# Design review: a minibinder for a DUF2087 protein

The target is a DUF2087 domain-containing protein from Fusibacter ferrireducens, possibly a single domain of it. The site spans helices, nearby loops and a little strand, and mixes charged side chains with exposed hydrophobic ones.

Target sequence: MQQGIERFLDEEGKLKLWPAKKAVQEQIYAHLAQKFTPGRDYTEHEVNAILASWHTFGDLFLLRRGLIESGWLLRERNGSRYWRNPERNEEQA

Starting binder, 87 residues: NEEEEEEIEELDADKRDKEAEKIFREYMRIVEEKLRNSDDIEEIIAEFRKMLREFRDDIKRRFGVEYEFTDEIARAMAERFLRARNQ

Folding the sequences together gives this model.
Amino acid sequence: MQQGIERFLDEEGKLKLWPAKKAVQEQIYAHLAQKFTPGRDYTEHEVNAILASWHTFGDLFLLRRGLIESGWLLRERNGSRYWRNPERNEEQA
Amino acid sequence: NEEEEEEIEELDADKRDKEAEKIFREYMRIVEEKLRNSDDIEEIIAEFRKMLREFRDDIKRRFGVEYEFTDEIARAMAERFLRARNQ
């Protein structure tokens, strides 16, 4: 369904390029969010490991911040805990 | 008893991440300049791997911020760098 992001992914579904258009960026955030299990808490290290497994250009903080700003992930202000935003789980409900 | 205000609050992950992003881009600029005359993919991969390790250690030391990368990331960055520079 989200065919518009294919050119930014490699054969394994890892993000290899960062798009300029914000609408495409939102689709990428949704794609990355699916790598996190709703209802589970993650440490920052676990979030980083997941993101490191799903992109290939090294700018981890761009991706993590974007997931937070897009509202797909939530976190404690000090970064001690991350979790999927229940308000963005409508695909599963 | 007025203390100097630090530019980055230790408890604010958003501010720490923004600073880490800026530092990452500076590390990228430096490694790319170092490699401007290299055509050896294995050298370029090794230098990106080293840069990522140094960046990780630097931001952990400065802000307590964790960074993670894989060898695949270092390799992909090196390949992208060489491809872009050759044309």

All structures and effects on binding described here come from computation rather than experiment. Each step changes the binder and is compared with the best design so far.

## 1. Ala20Gly and Glu21Arg

Together, Ala20Gly and Glu21Arg in helix 2 are predicted to improve binding. Gly20 gives up most of alanine's contact with target Phe61. Arg21 still lies against target Phe61 and Leu62 but loses glutamate's salt bridge to target Arg65, which binder Asp17 now touches. These contacts do not readily explain the gain. Both changes carry forward.

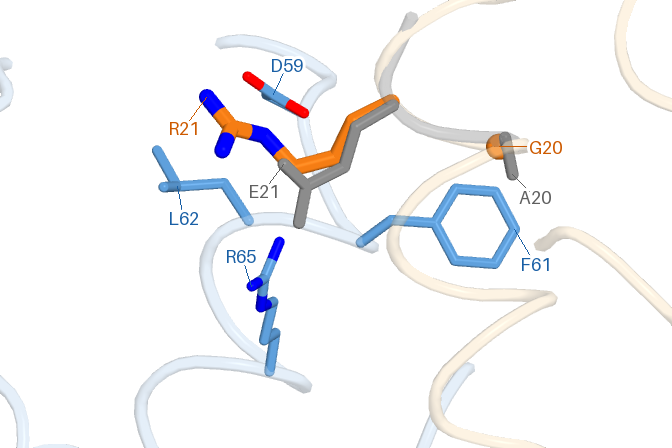
Glu21Arg and Ala20Gly, with old side chains in gray, new ones in orange, and target Asp59, Phe61, Leu62 and Arg65 in blue. The close-ups each come from a single predicted structure, whose polar contacts are dashed; some don't hold up in repeat predictions, and the text doesn't count them.

## 2. Ile73Met

Ile73Met, in helix 4, is computed to be favorable. Isoleucine touches target Ala52, His55 and Thr56, whereas methionine rests on Thr56 and Gly58. Its flexible, unbranched side chain may follow this loop more closely. Met73 is kept.

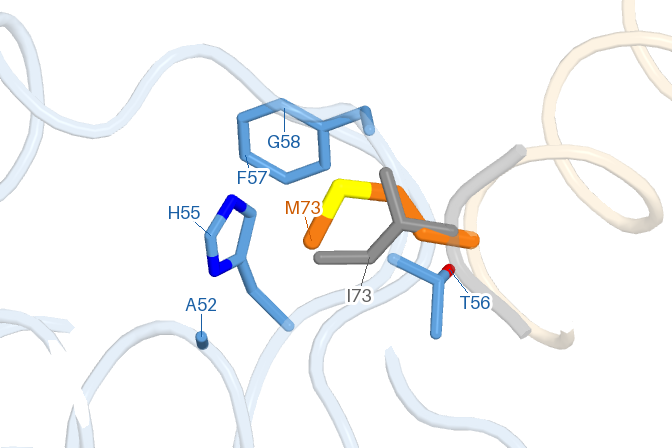
Ile73Met beside target Ala52, His55, Thr56 and Gly58.

## 3. Phe24Tyr and Phe55Tyr

With Phe24Tyr in helix 2 and Phe55Tyr in helix 3, the design is expected to be a weaker binder. Tyr24 stays on target Gly58 and Asp59 and adds a hydrogen bond to the Phe57 backbone, while Tyr55 stays on target Phe61. However, binder Tyr67 loses its hydrogen bond to the target Gly58 backbone. The added hydroxyls may disturb the neighboring fit, so both phenylalanines remain.

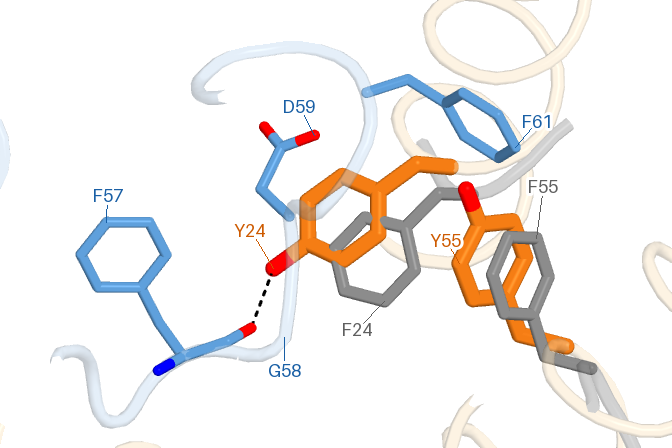
Phe24Tyr and Phe55Tyr with target Phe57, Gly58, Asp59 and Phe61.

## 4. Phe24His, Glu68Pro and Met77Leu

Combining Phe24His, Glu68Pro and Met77Leu is predicted to impair binding severely. His24 keeps phenylalanine's neighbors and hydrogen bonds to the target Gly58 backbone. In the loop before helix 4, Pro68 trades glutamate's hydrogen bond with target His45 for contact with Asn48 and Ala52. Leu77, like methionine, touches target Phe57. A smaller, more polar ring or a constrained loop could be responsible. All three are dropped.

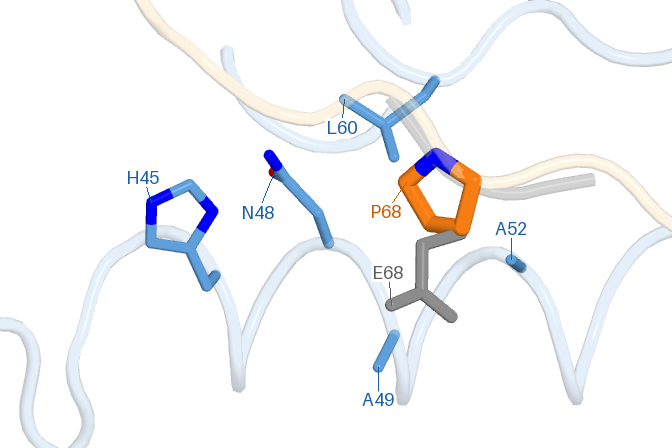
Glu68Pro near target His45, Asn48, Ala49 and Ala52.

## 5. Phe24Ala, Tyr67Gly and Met73Gln

The set Phe24Ala, Tyr67Gly and Met73Gln is computed to be strongly unfavorable. Ala24 only grazes target Asp59, and Gly67, in the loop, loses tyrosine's hold on target Gly58 and Leu60. Gln73 hydrogen bonds to the backbone of target Thr56 and Phe57, but the whole binder shifts. Removing two aromatic rings probably takes away too much support, and the set is discarded.

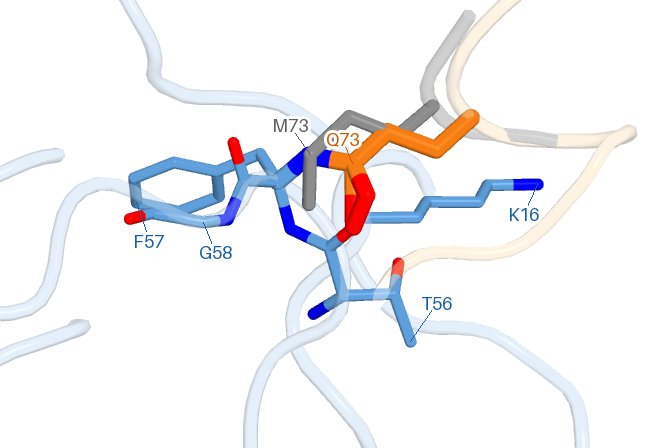
Met73Gln near target Thr56, Phe57 and Gly58, with the old binder laid onto the new pose.

## 6. Leu11Ser, Val65Glu and Glu68Asp

Three loop changes, Leu11Ser, Val65Glu and Glu68Asp, give what is expected to be a stronger binder. Where leucine made little contact, Ser11 hydrogen bonds to the target Arg77 backbone, as binder Asp12 now does too. Valine touched target Glu44; Glu65 also reaches Phe61, hydrogen bonds to Asn48 and forms a salt bridge with Arg64. Asp68 retains target Ala49 but loses His45.

The new polar contacts plausibly outweigh the like charges of binder Glu65 and target Glu44, though no change is tested alone. All three carry forward.

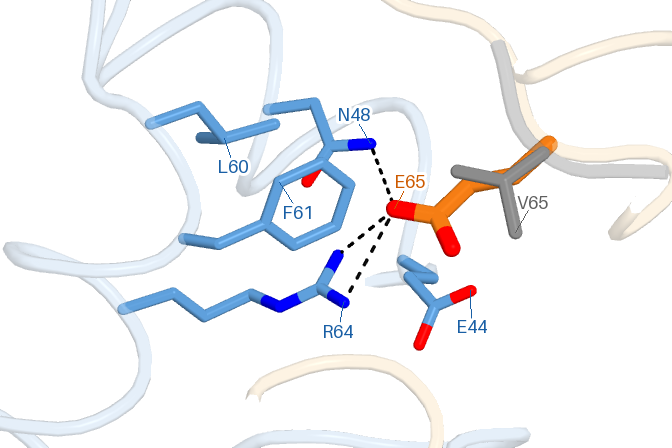
Val65Glu among target Glu44, Asn48, Phe61 and Arg64.

## 7. Ser11Glu, Glu65Thr and Met73Gln

Ser11Glu, Glu65Thr and Met73Gln together are predicted to impair binding sharply. The backbone bonds from binder positions 11 and 12 to target Arg77 disappear. Thr65 touches target Phe61 but no longer engages Asn48 or Arg64. Gln73 replaces methionine's packing with hydrogen bonds to the backbone of target Ala52 and His55, apparently too little compensation. None is kept.

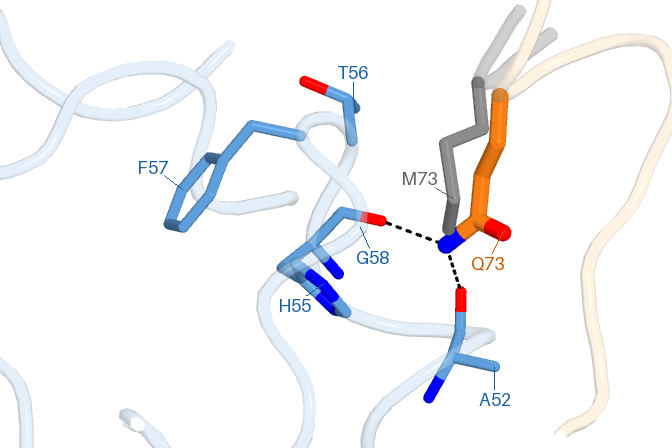
Met73Gln beside target Ala52, His55, Thr56 and Gly58.

## 8. Asp17Ala, Glu65Trp and Met73Asn

The variant with Asp17Ala, Glu65Trp and Met73Asn is expected to be a far weaker binder. It has no reliably modelled position on the target, so its contacts cannot be read. It removes Asp17 in helix 2, which pairs with target Arg64 and Arg75, along with Glu65, another partner of Arg64. Lost charge pairing is a plausible cause, as are tryptophan's bulk and the loss of methionine. The variant is set aside.

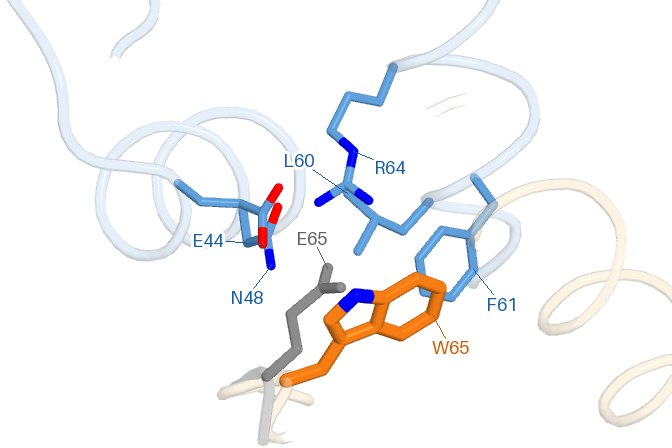
Glu65Trp near target Glu44, Asn48, Phe61 and Arg64, with the variant laid onto the earlier design's pose.

## 9. Arg80Glu

Arg80Glu, in helix 4, is computed to be about neutral. Both side chains lean on target Leu17, suggesting that the charge at the tip matters little. Arg80 stays.

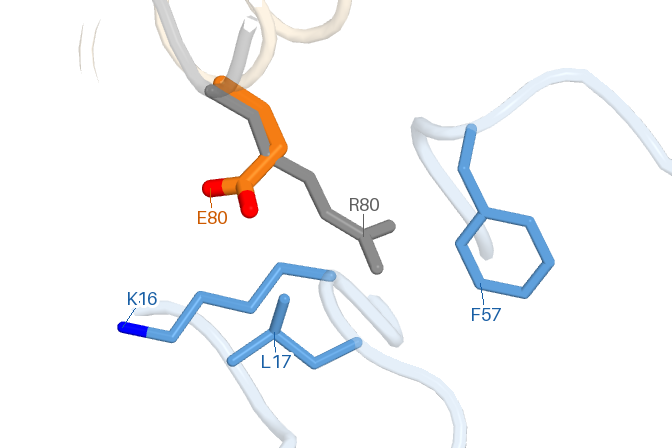
Arg80Glu beside target Lys16, Leu17 and Phe57.

## 10. Asp17Ala, Phe55Tyr and Glu65Arg

Taken together, Asp17Ala, Phe55Tyr and Glu65Arg are computed to be highly unfavorable. Again the binder's placement is too uncertain to show contacts. Both acidic partners of target Arg64 are gone, and an incoming arginine could repel it. This fits step 8, although a hydroxyl at position 55, beside target Phe61, may contribute. The changes are dropped.

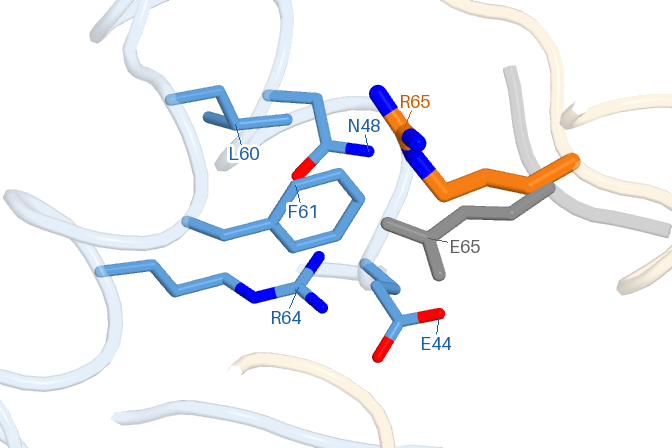
Glu65Arg near target Glu44, Asn48, Phe61 and Arg64, with the variant laid onto the earlier design's pose.

## 11. Arg21Glu

Restoring the starting residue with Arg21Glu is predicted to leave binding essentially unchanged. In the best design so far, Arg21 pairs with target Asp59; glutamate pairs with target Arg65 instead, and both touch Leu62. Either charge finds a partner. This hints that Gly20 mattered in step 1, though other positions have changed since. Arg21 is retained.

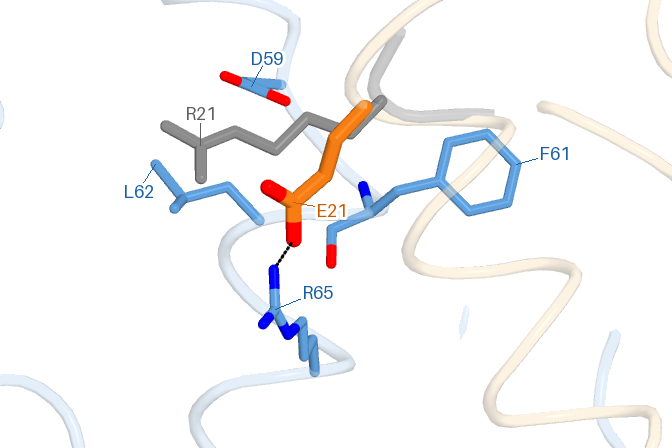
Arg21Glu with target Asp59, Phe61, Leu62 and Arg65.

## 12. Met77Ile

With Met77Ile in helix 4, the design is expected to bind about as well as before. Isoleucine preserves the contact with target Phe57, whose ring seems to accept either hydrophobic shape. Met77 remains.

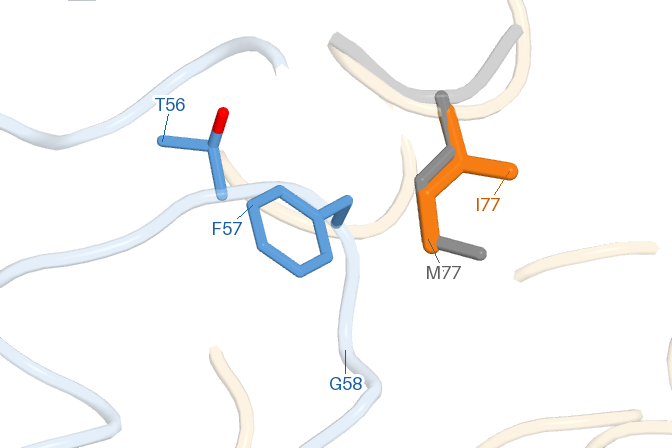
Met77Ile beside target Thr56, Phe57 and Gly58.

## 13. Glu10Asp and Tyr67Glu

The loop changes Glu10Asp and Tyr67Glu are predicted to impair binding. Position 10 only brushes target Arg77 with either residue. Glu67 touches target Phe61 but gives up tyrosine's contact with Leu60 and its hydrogen bond to the Gly58 backbone. That makes position 67 the likelier cause, since a carboxylate is a poor substitute for a ring on a hydrophobic surface. Neither change is kept.

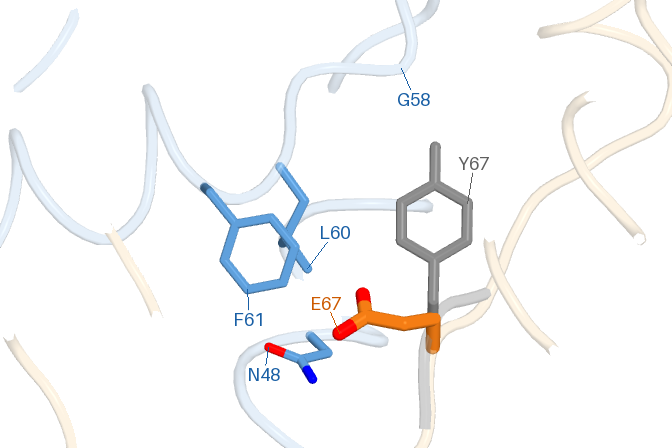
Tyr67Glu near target Gly58, Leu60 and Phe61.

## 14. Asp68His

Asp68His makes little difference to predicted binding. Aspartate touches target Ala49, and histidine extends to His45 and Asn48 as well. The wider contact brings no evident benefit, so Asp68 stays in the loop.

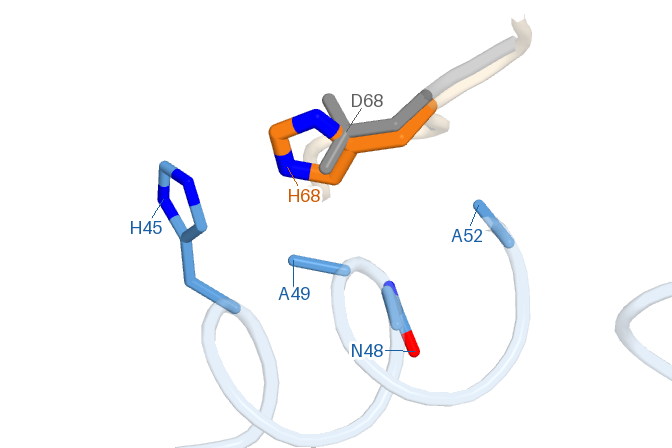
Asp68His against target His45, Asn48 and Ala49.

## 15. Ala13Tyr

Ala13Tyr, early in helix 2, is computed to be very unfavorable. Alanine sits against target Arg75, and its backbone hydrogen bonds to that of Arg77. Tyrosine reaches target Glu44, Asn78 and Gly79, even hydrogen bonding to Glu44, but loses the Arg77 bond. Binder Asp12 and Arg16 also lose their bonds to the backbone of target Arg77 and Asn78, respectively. The large ring probably pries the chains apart. Ala13 is retained.

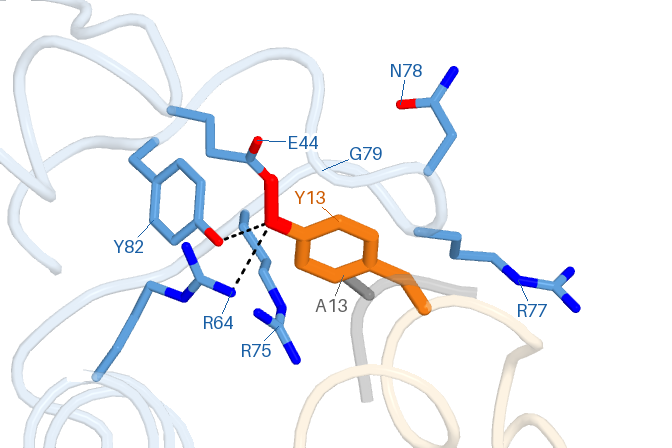
Ala13Tyr among target Glu44, Arg75, Arg77, Asn78 and Gly79.

## 16. Phe24Val

Phe24Val alone is expected to make a much weaker binder. Phenylalanine covers target Gly58 and Asp59, which valine scarcely reaches. Glycine leaves its backbone exposed, and a broad, flat ring probably suits that surface. This isolates a position also changed in steps 3 to 5. Phe24 stays.

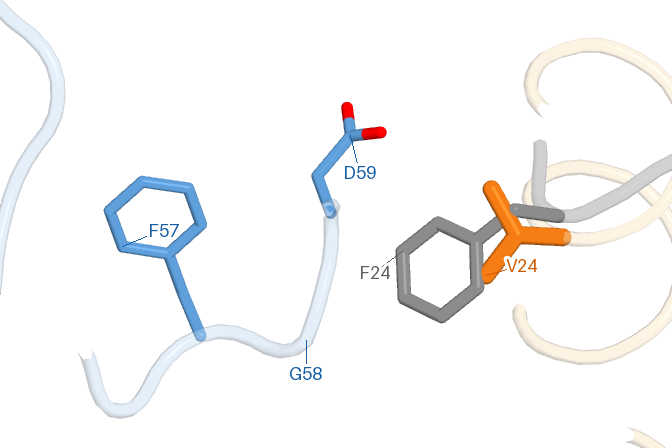
Phe24Val beside target Phe57, Gly58 and Asp59.

## 17. Arg21Tyr and Arg80Leu

The pair Arg21Tyr and Arg80Leu is computed to have little net effect. Tyr21 exchanges the salt bridge with target Asp59 for simple contact and still touches Leu62. Leu80 meets target Leu17 as arginine does. Neither position appears to need a charge, and the pair is not adopted.

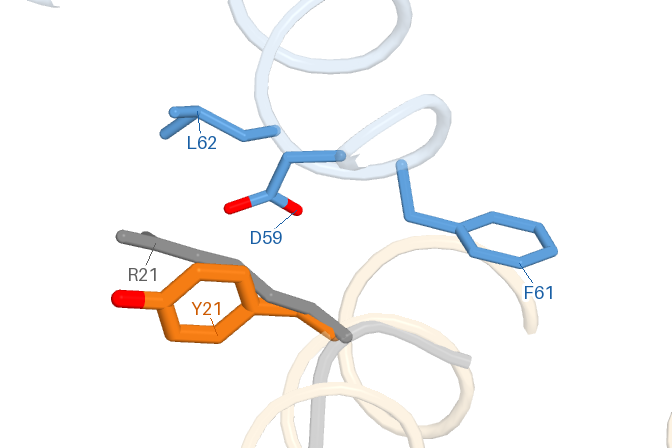
Arg21Tyr with target Asp59, Phe61 and Leu62.

## 18. Lys18Arg

Lys18Arg, in helix 2, is predicted neither to improve nor to impair binding appreciably. Lysine lies against target Arg65, while arginine makes no consistent contact, suggesting that this interaction contributes little. Lys18 is kept.

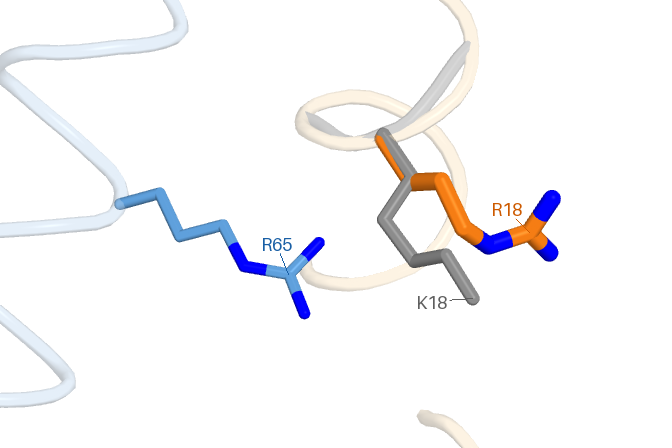
Lys18Arg near target Arg65.

## The final design

The best design overall comes from step 6 and carries Leu11Ser, Ala20Gly, Glu21Arg, Val65Glu, Glu68Asp and Ile73Met. It is expected to be a much stronger binder than the starting design, and its interface is modelled with confidence.

Final sequence: NEEEEEEIEESDADKRDKEGRKIFREYMRIVEEKLRNSDDIEEIIAEFRKMLREFRDDIKRRFGEEYDFTDEMARAMAERFLRARNQ

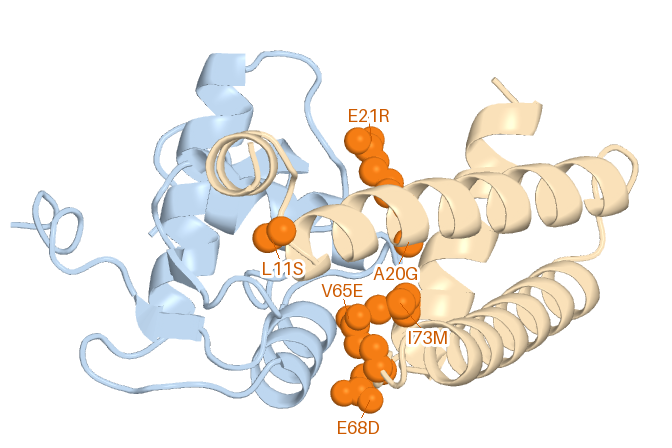
The final complex, with the target pale blue, the binder pale orange and side chains that differ from the start as orange spheres.

## What this target wants

The predictions favor hydrophobic cover for the target stretch from Thr56 to Phe61. Single changes support the binder's Phe24 ring over valine, and Met73 over isoleucine. Binder Tyr67 appears to matter too, though it is only changed in combination. Binder Phe55, Ile59 and Phe63 meet target Phe61, and methionine or isoleucine at position 77 serves target Phe57.

Near target Arg75 to Asn78, the predictions favor close backbone contact, with small Ala13 and probably Ser11 on the binder. They also favor acidic Asp17 and Glu65 facing the target's arginines, particularly Arg64, although this evidence comes from grouped changes. Binder positions 21 and 80 accept varied chemistry, and positions 18 and 68 tolerate arginine and histidine, respectively.

The predictions argue against bulk at position 13, a small side chain at 24, loss of the ring at 67 and removal of both acids at 17 and 65. Polar replacements at 24 and 73 appear only in combinations predicted to weaken binding, even when they add hydrogen bonds.